A nanobody against TonB, one step at a time

The starting design is a 126-residue nanobody that sets its three CDR loops and part of its framework against a largely helical patch of the energy transducer TonB from Terriglobales.

Target sequence: MSFSRFKSWVARAALVAVIAASVTPSALADDRKIKSEVKPAYPELAKKMNVSGAVKVEIVITPAGTVKSAKALGGHPLLIEPSVEAAKKCKFEPGSGETTQVMTFNFKAAQ

Starting design: EVQLVESGGGLVQPGGSLRLSCAASGRTSSIIIWAWFRQAPGQEREFVAGIDFISNPPLYADSVRGRFTNSRDNSKNTLYLQMNSLRAEDTAVYYCAAISVDYSSGSPRPRLNIYWGQGTLVTVSS

Every structure and every effect on binding described here comes from computation, and none from experiment. Residues are numbered sequentially along each chain, without an antibody numbering scheme.

The binder's I33, F37 and F47 gather around target M49, while its I99 meets target L45. Binder I32, I54 and L112 rest against target P77, with I33 and L112 also reaching target L78. Binder D52 hydrogen-bonds to target H76. From CDR3, P110 touches target I80 and R109 pairs with target E81 and E85.

Q: The first step is R109V. Binder R109 forms salt bridges with target E81 and E85, and lies near the like charge of target K88. What does valine do here?

A: It is predicted to boost binding, and R109V joins the running best. The salt bridges are gone, and V109 lies against target I80, E81 and V84. A compact nonpolar side chain probably suits this stretch of helix, and relief of repulsion from K88 may help.

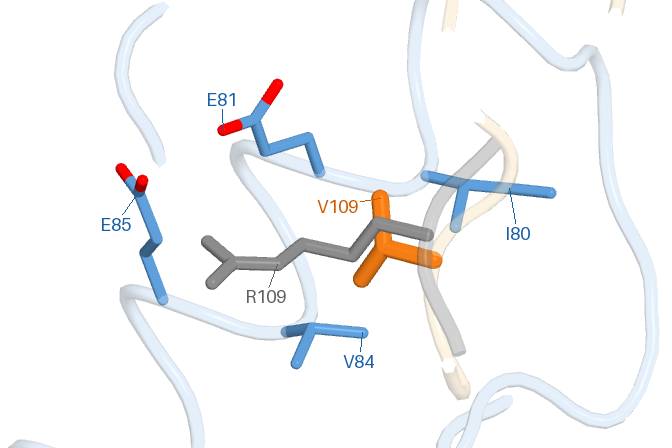
R109V is shown with the old side chain in gray, the new one in orange, and target I80, E81, V84 and E85 in blue. Only one of the repeated predictions is pictured each time, with dashes for its possible hydrogen bonds; the discussion ignores those that don't recur across predictions.

Q: Binder L112, in CDR3, touches target P77 and L78. What follows from L112I?

A: The mutation is predicted to stabilize the complex and is kept. I112 has the same partners, so the contacts alone do not explain the gain. Moving the branch nearer the backbone may improve the fit or steady the loop.

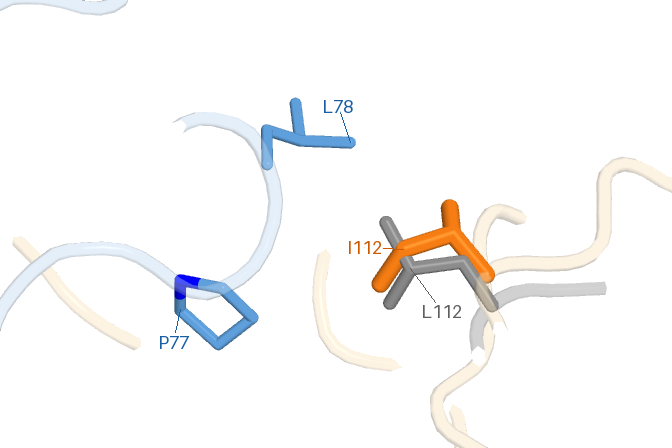
L112I is shown beside target P77 and L78.

Q: Binder I33 in CDR1 now touches target M49, and D52 in CDR2 hydrogen-bonds to target H76. How do I33V and D52E fare together?

A: They are predicted to diminish binding sharply, and the running best stands. The model cannot place this binder reliably, so no new contacts can be described. Valine may cover M49 less well, or the longer glutamate may misplace the hydrogen bond, but the two effects cannot be separated.

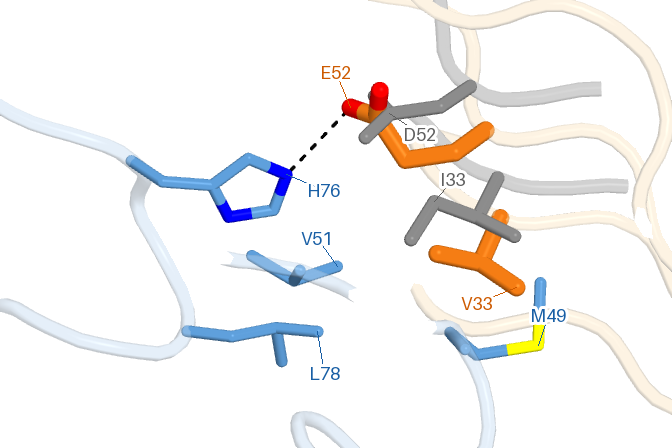
I33V and D52E are shown with target M49, V51, H76 and L78.

Q: In the binder's CDR3, P108 has no lasting contact with the target, and I114 leans on target L45. What comes of P108T with I114V?

A: This pair is predicted to boost binding, and both mutations carry forward. T108 meets target K71 and A72 and hydrogen-bonds to the A72 backbone. V114 only grazes target L45, while binder I99 gains target L78. The threonine hydroxyl, which proline lacks, is a plausible contributor, though neither mutation is tested alone.

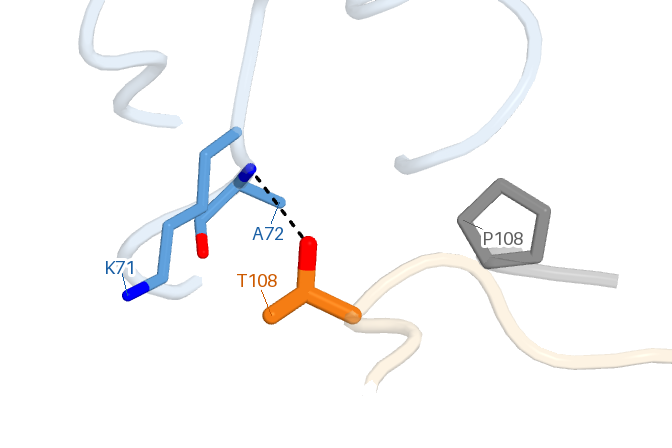
P108T is shown near target K71 and A72, with the old binder laid onto the new pose.

Q: In CDR2, binder S55 brushes target H76 and L59 rests on target M49. What about S55Y with L59V?

A: The step is predicted to destabilize the complex and is dropped. Y55 lies against target H76, V59 keeps target M49, and binder I33 gains target L78. However, binder F37 loses target L45 and M49, and binder I99 also loses M49. That looser packing may outweigh the gains, whichever mutation causes it.

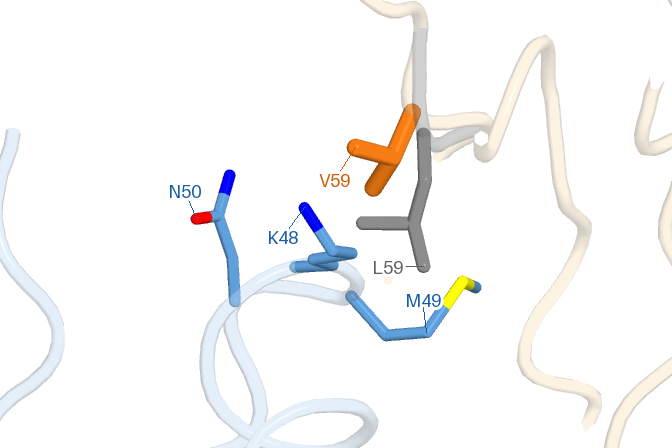
L59V is shown with target K48, M49 and N50, the old binder overlaid on the new pose.

Q: Binder I33 sits against target M49. What happens when I33Y puts an aromatic ring there?

A: Binding is predicted to diminish greatly, so isoleucine stays. Y33 touches target M49 and V51 and hydrogen-bonds to the M49 backbone. Binder F47 and L59 gain target N50, but F37 loses target L45. The bulky ring may shift the binder out of a better fit, a cost that added contacts need not repay.

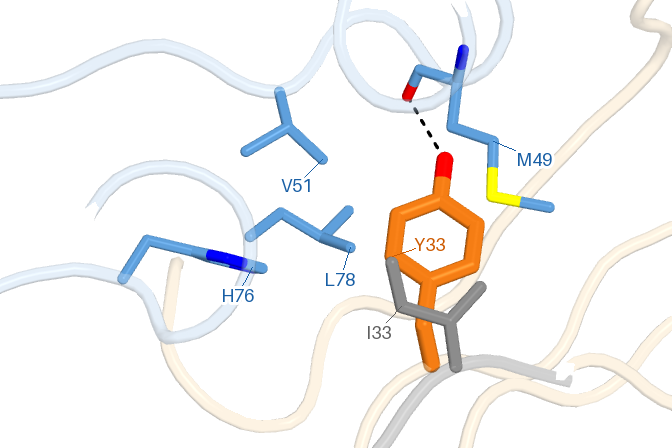
I33Y is shown among target M49, V51, H76 and L78.

Q: Binder I32 touches target P77, and V109 touches target I80, E81 and V84. Where do I32M and V109T lead?

A: Together they are predicted to destabilize the complex severely, and neither is kept. M32 finds no consistent partner, and T109 retains only target E81. Binder T108 loses its hydrogen bond and packing with target A72, and P110 loses target P77. A hydroxyl in place of a methyl may unsettle this part of CDR3, although the flexible methionine could share the blame.

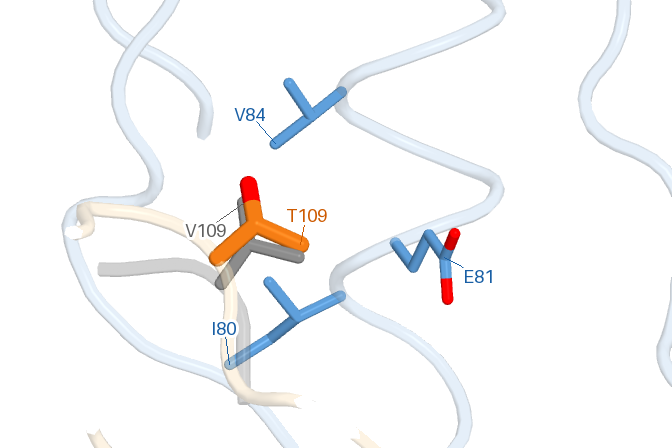
V109T is shown with target I80, E81 and V84.

Q: Binder S104, in CDR3, makes no regular contact with the target. What does S104P do?

A: Predicted binding is essentially unchanged, and the running best keeps serine. P104 does not engage the target either. Proline restricts the backbone, but here that seems to bring neither benefit nor cost.

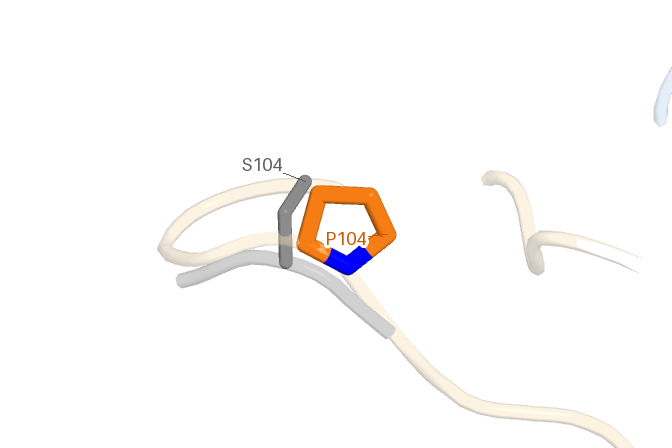
S104P is shown with no target residue near enough to draw.

Q: Binder V109 lies against target I80, E81 and V84, while V114 skims target L45. How does V109L with V114H turn out?

A: The pair is predicted to diminish binding steeply, and both valines stay. H114 settles against target L45, but L109 only brushes the residues valine covered. Binder I99 loses target L78 and T108 loses packing with target A72, while L59 gains target N50. Either larger side chain could be displacing CDR3.

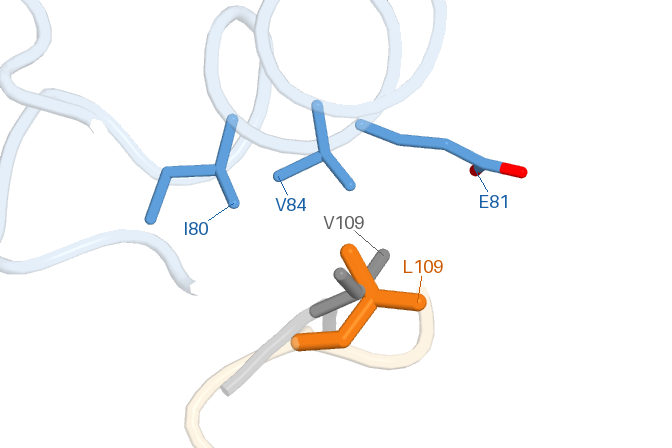
V109L is shown beside target I80, E81 and V84.

Q: Binder I54, in CDR2, contacts target H76 and P77. What is the effect of I54V?

A: The complex is predicted to be about as stable as before, so the running best is unchanged. V54 keeps both partners, which suggests that isoleucine's extra carbon adds little here.

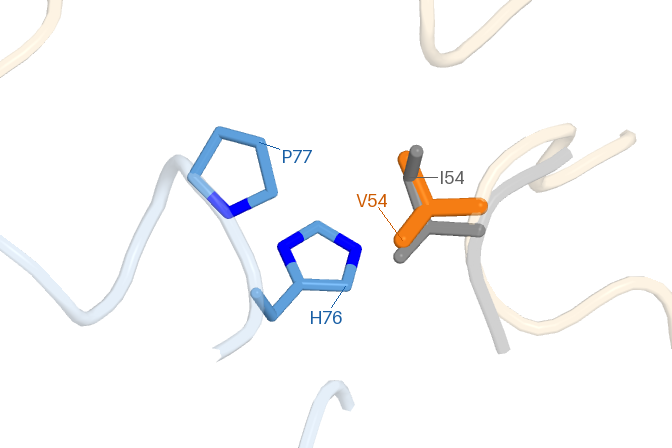
I54V is shown with target H76 and P77.

Q: Binder I54 still meets target H76 and P77, and V101 in CDR3 also touches P77. What if I54V comes with V101A?

A: The combination is predicted to stabilize the complex, and both mutations enter the running best. V54 and A101 keep the same partners, so the contacts offer no explanation. Since I54V alone is neutral, the gain points to V101A, by itself or in concert with V54. Less bulk may let the loops settle around target P77.

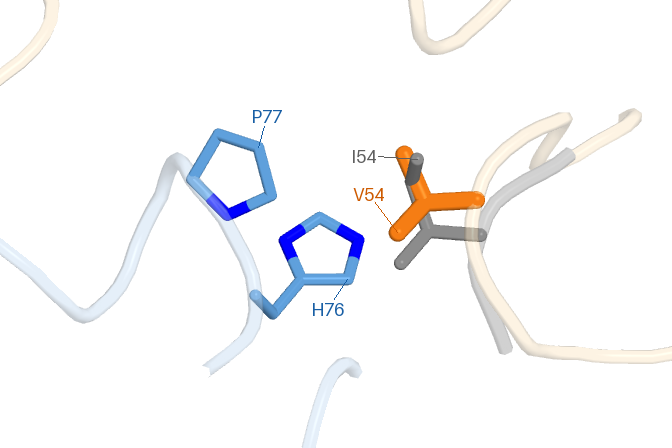
I54V is shown next to target H76 and P77.

Q: Binder V109 covers target I80, E81 and V84. How does V109I compare?

A: It is predicted to leave binding much the same, and valine remains. I109 touches target E81 and V84 but no longer I80. Isoleucine is nonpolar and branches beside the backbone, as valine does, which may be why it is tolerated.

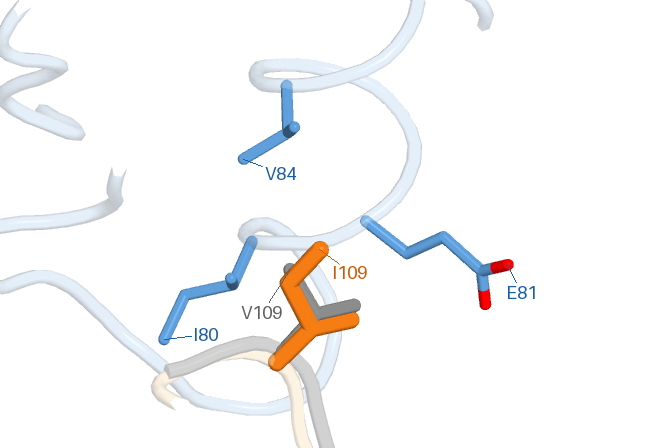
V109I is shown against target I80, E81 and V84.

Q: Binder I31 in CDR1 has no settled target contact, and S55 lightly touches target H76. What do I31T and S55N bring?

A: Predicted stability hardly moves, and neither is adopted. T31 stays unengaged, and N55 only grazes target S52 and H76. Binder I32 gains target L78 as V114 loses target L45. Both mutated positions seem too peripheral for these polar replacements to matter much.

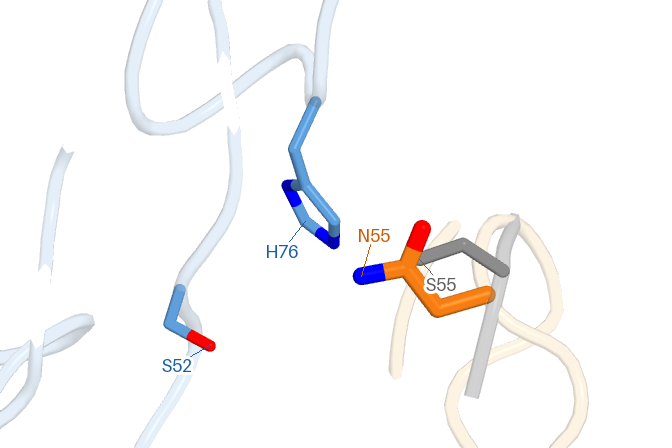
S55N is shown with target S52 and H76.

Q: Binder P57, in CDR2, has no persistent partner on the target. What happens with P57V?

A: No appreciable change in binding is predicted, so proline stays. V57 also finds no partner, and the loop apparently does not depend on proline's rigidity.

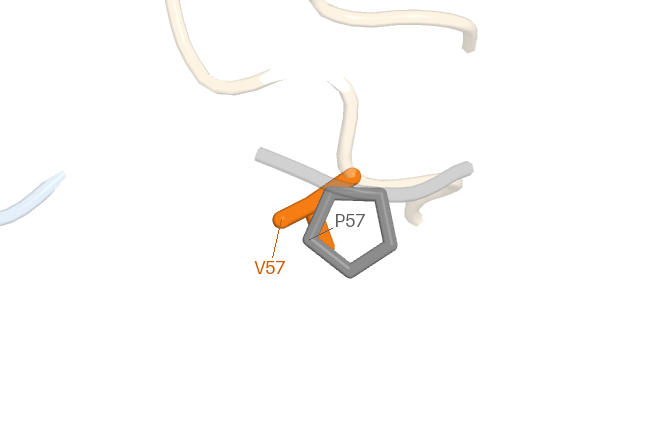
P57V is shown without target residues, as none lies close enough.

Q: Neither S30 nor I31 in the binder's CDR1 keeps contact with the target. How do S30G and I31T fare?

A: They are predicted to leave the complex about as stable, and are not carried forward. Neither new residue engages the target. Once again binder I32 gains target L78 while V114 loses target L45, shifts that may be minor or may cancel.

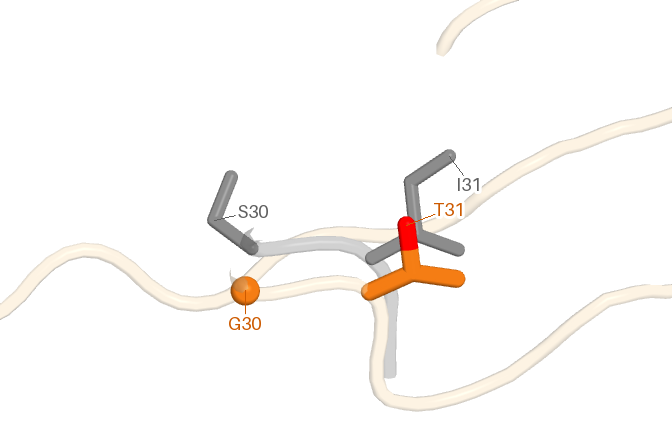
S30G and I31T are shown, with no target residue close enough to appear.

Q: The running best now carries V54 and A101, and its I33 still touches target M49. What does I33Y do in this setting?

A: It is predicted to diminish binding and is set aside. Y33 again hydrogen-bonds to the backbone of target M49 and touches M49 and V51, and binder L59 gains target N50. The penalty is milder than before, perhaps because binder F37 keeps target L45. The contacts do not explain the remaining loss, though the ring may simply be too large.

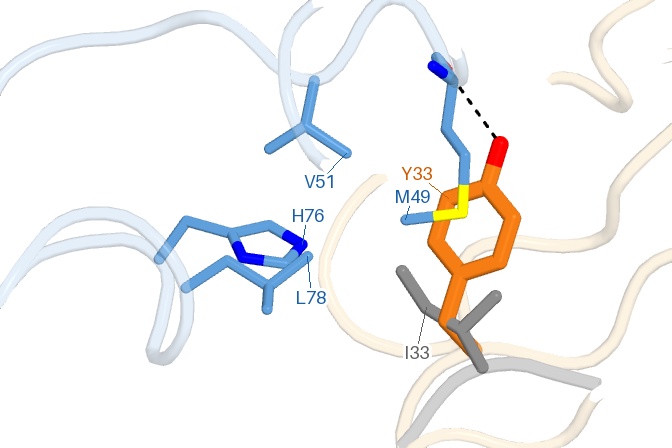
I33Y is shown with target M49, V51, H76 and L78.

Q: Binder I112 rests on target P77 and L78. What is the result of I112Y?

A: This mutation is predicted to destabilize the complex greatly, so isoleucine is retained. Y112 keeps target L78 but loses P77, and binder V114 loses target L45. A long, flat ring probably cannot fit where a compact aliphatic side chain does.

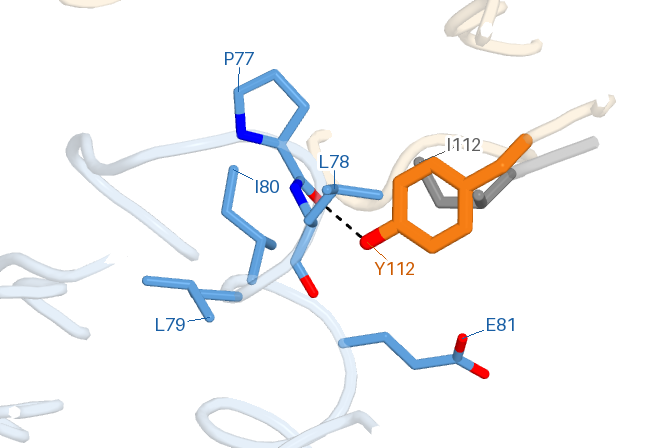
I112Y is shown alongside target P77, L78, L79, I80 and E81.

Q: Binder P57 and S104 both lack stable target contacts. What happens when P57V and S104P are combined?

A: Predicted binding stays about level, and the running best holds. Neither new residue takes up a contact, although binder V114 loses target L45. The mutations appear as neutral together as they are apart.

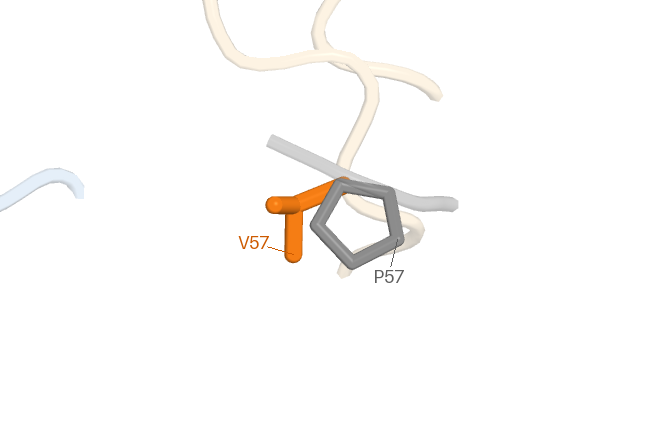
P57V is shown with no target residue in drawing range.

The overall best design carries I54V, V101A, P108T, R109V, L112I and I114V. Together these mutations are predicted to boost binding greatly over the start, and the interface is modelled with confidence.

Final design: EVQLVESGGGLVQPGGSLRLSCAASGRTSSIIIWAWFRQAPGQEREFVAGIDFVSNPPLYADSVRGRFTNSRDNSKNTLYLQMNSLRAEDTAVYYCAAISADYSSGSTVPRINVYWGQGTLVTVSS

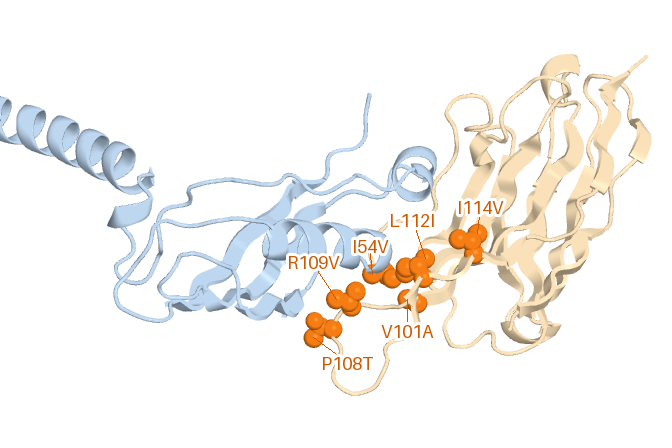
The final complex is shown with the target in pale blue, the binder in pale orange, and the side chains that differ from the start as orange spheres.

For this target, the predictions favor closely fitted, mostly nonpolar packing. Around target M49 they favor keeping binder I33, F37, F47, L59 and I99, with F37, I99 and V114 also covering target L45. Around target P77 and L78 they favor small to medium aliphatic side chains: isoleucine at binder positions 32 and 112, and alanine at 101 alongside valine at 54. Against target I80, E81 and V84, they favor valine or isoleucine at binder position 109, next to P110, over a salt-bridging arginine.

Hydrogen bonds complete the modelled interface, running from binder D52 to target H76, from binder T108 to the backbone of target A72, and from the backbone of binder R45 to target K48.

The predictions disfavor tyrosine at binder positions 33 and 112. They also disfavor I33V with D52E, S55Y with L59V, I32M with V109T, and V109L with V114H, though only as pairs. The mutations tried at binder positions 30, 31, 57 and 104, which lack firm target contacts, make little difference. At the center of the interface, the predictions favor a side chain that fits and preserves its neighbors' packing over a larger one that merely adds contacts.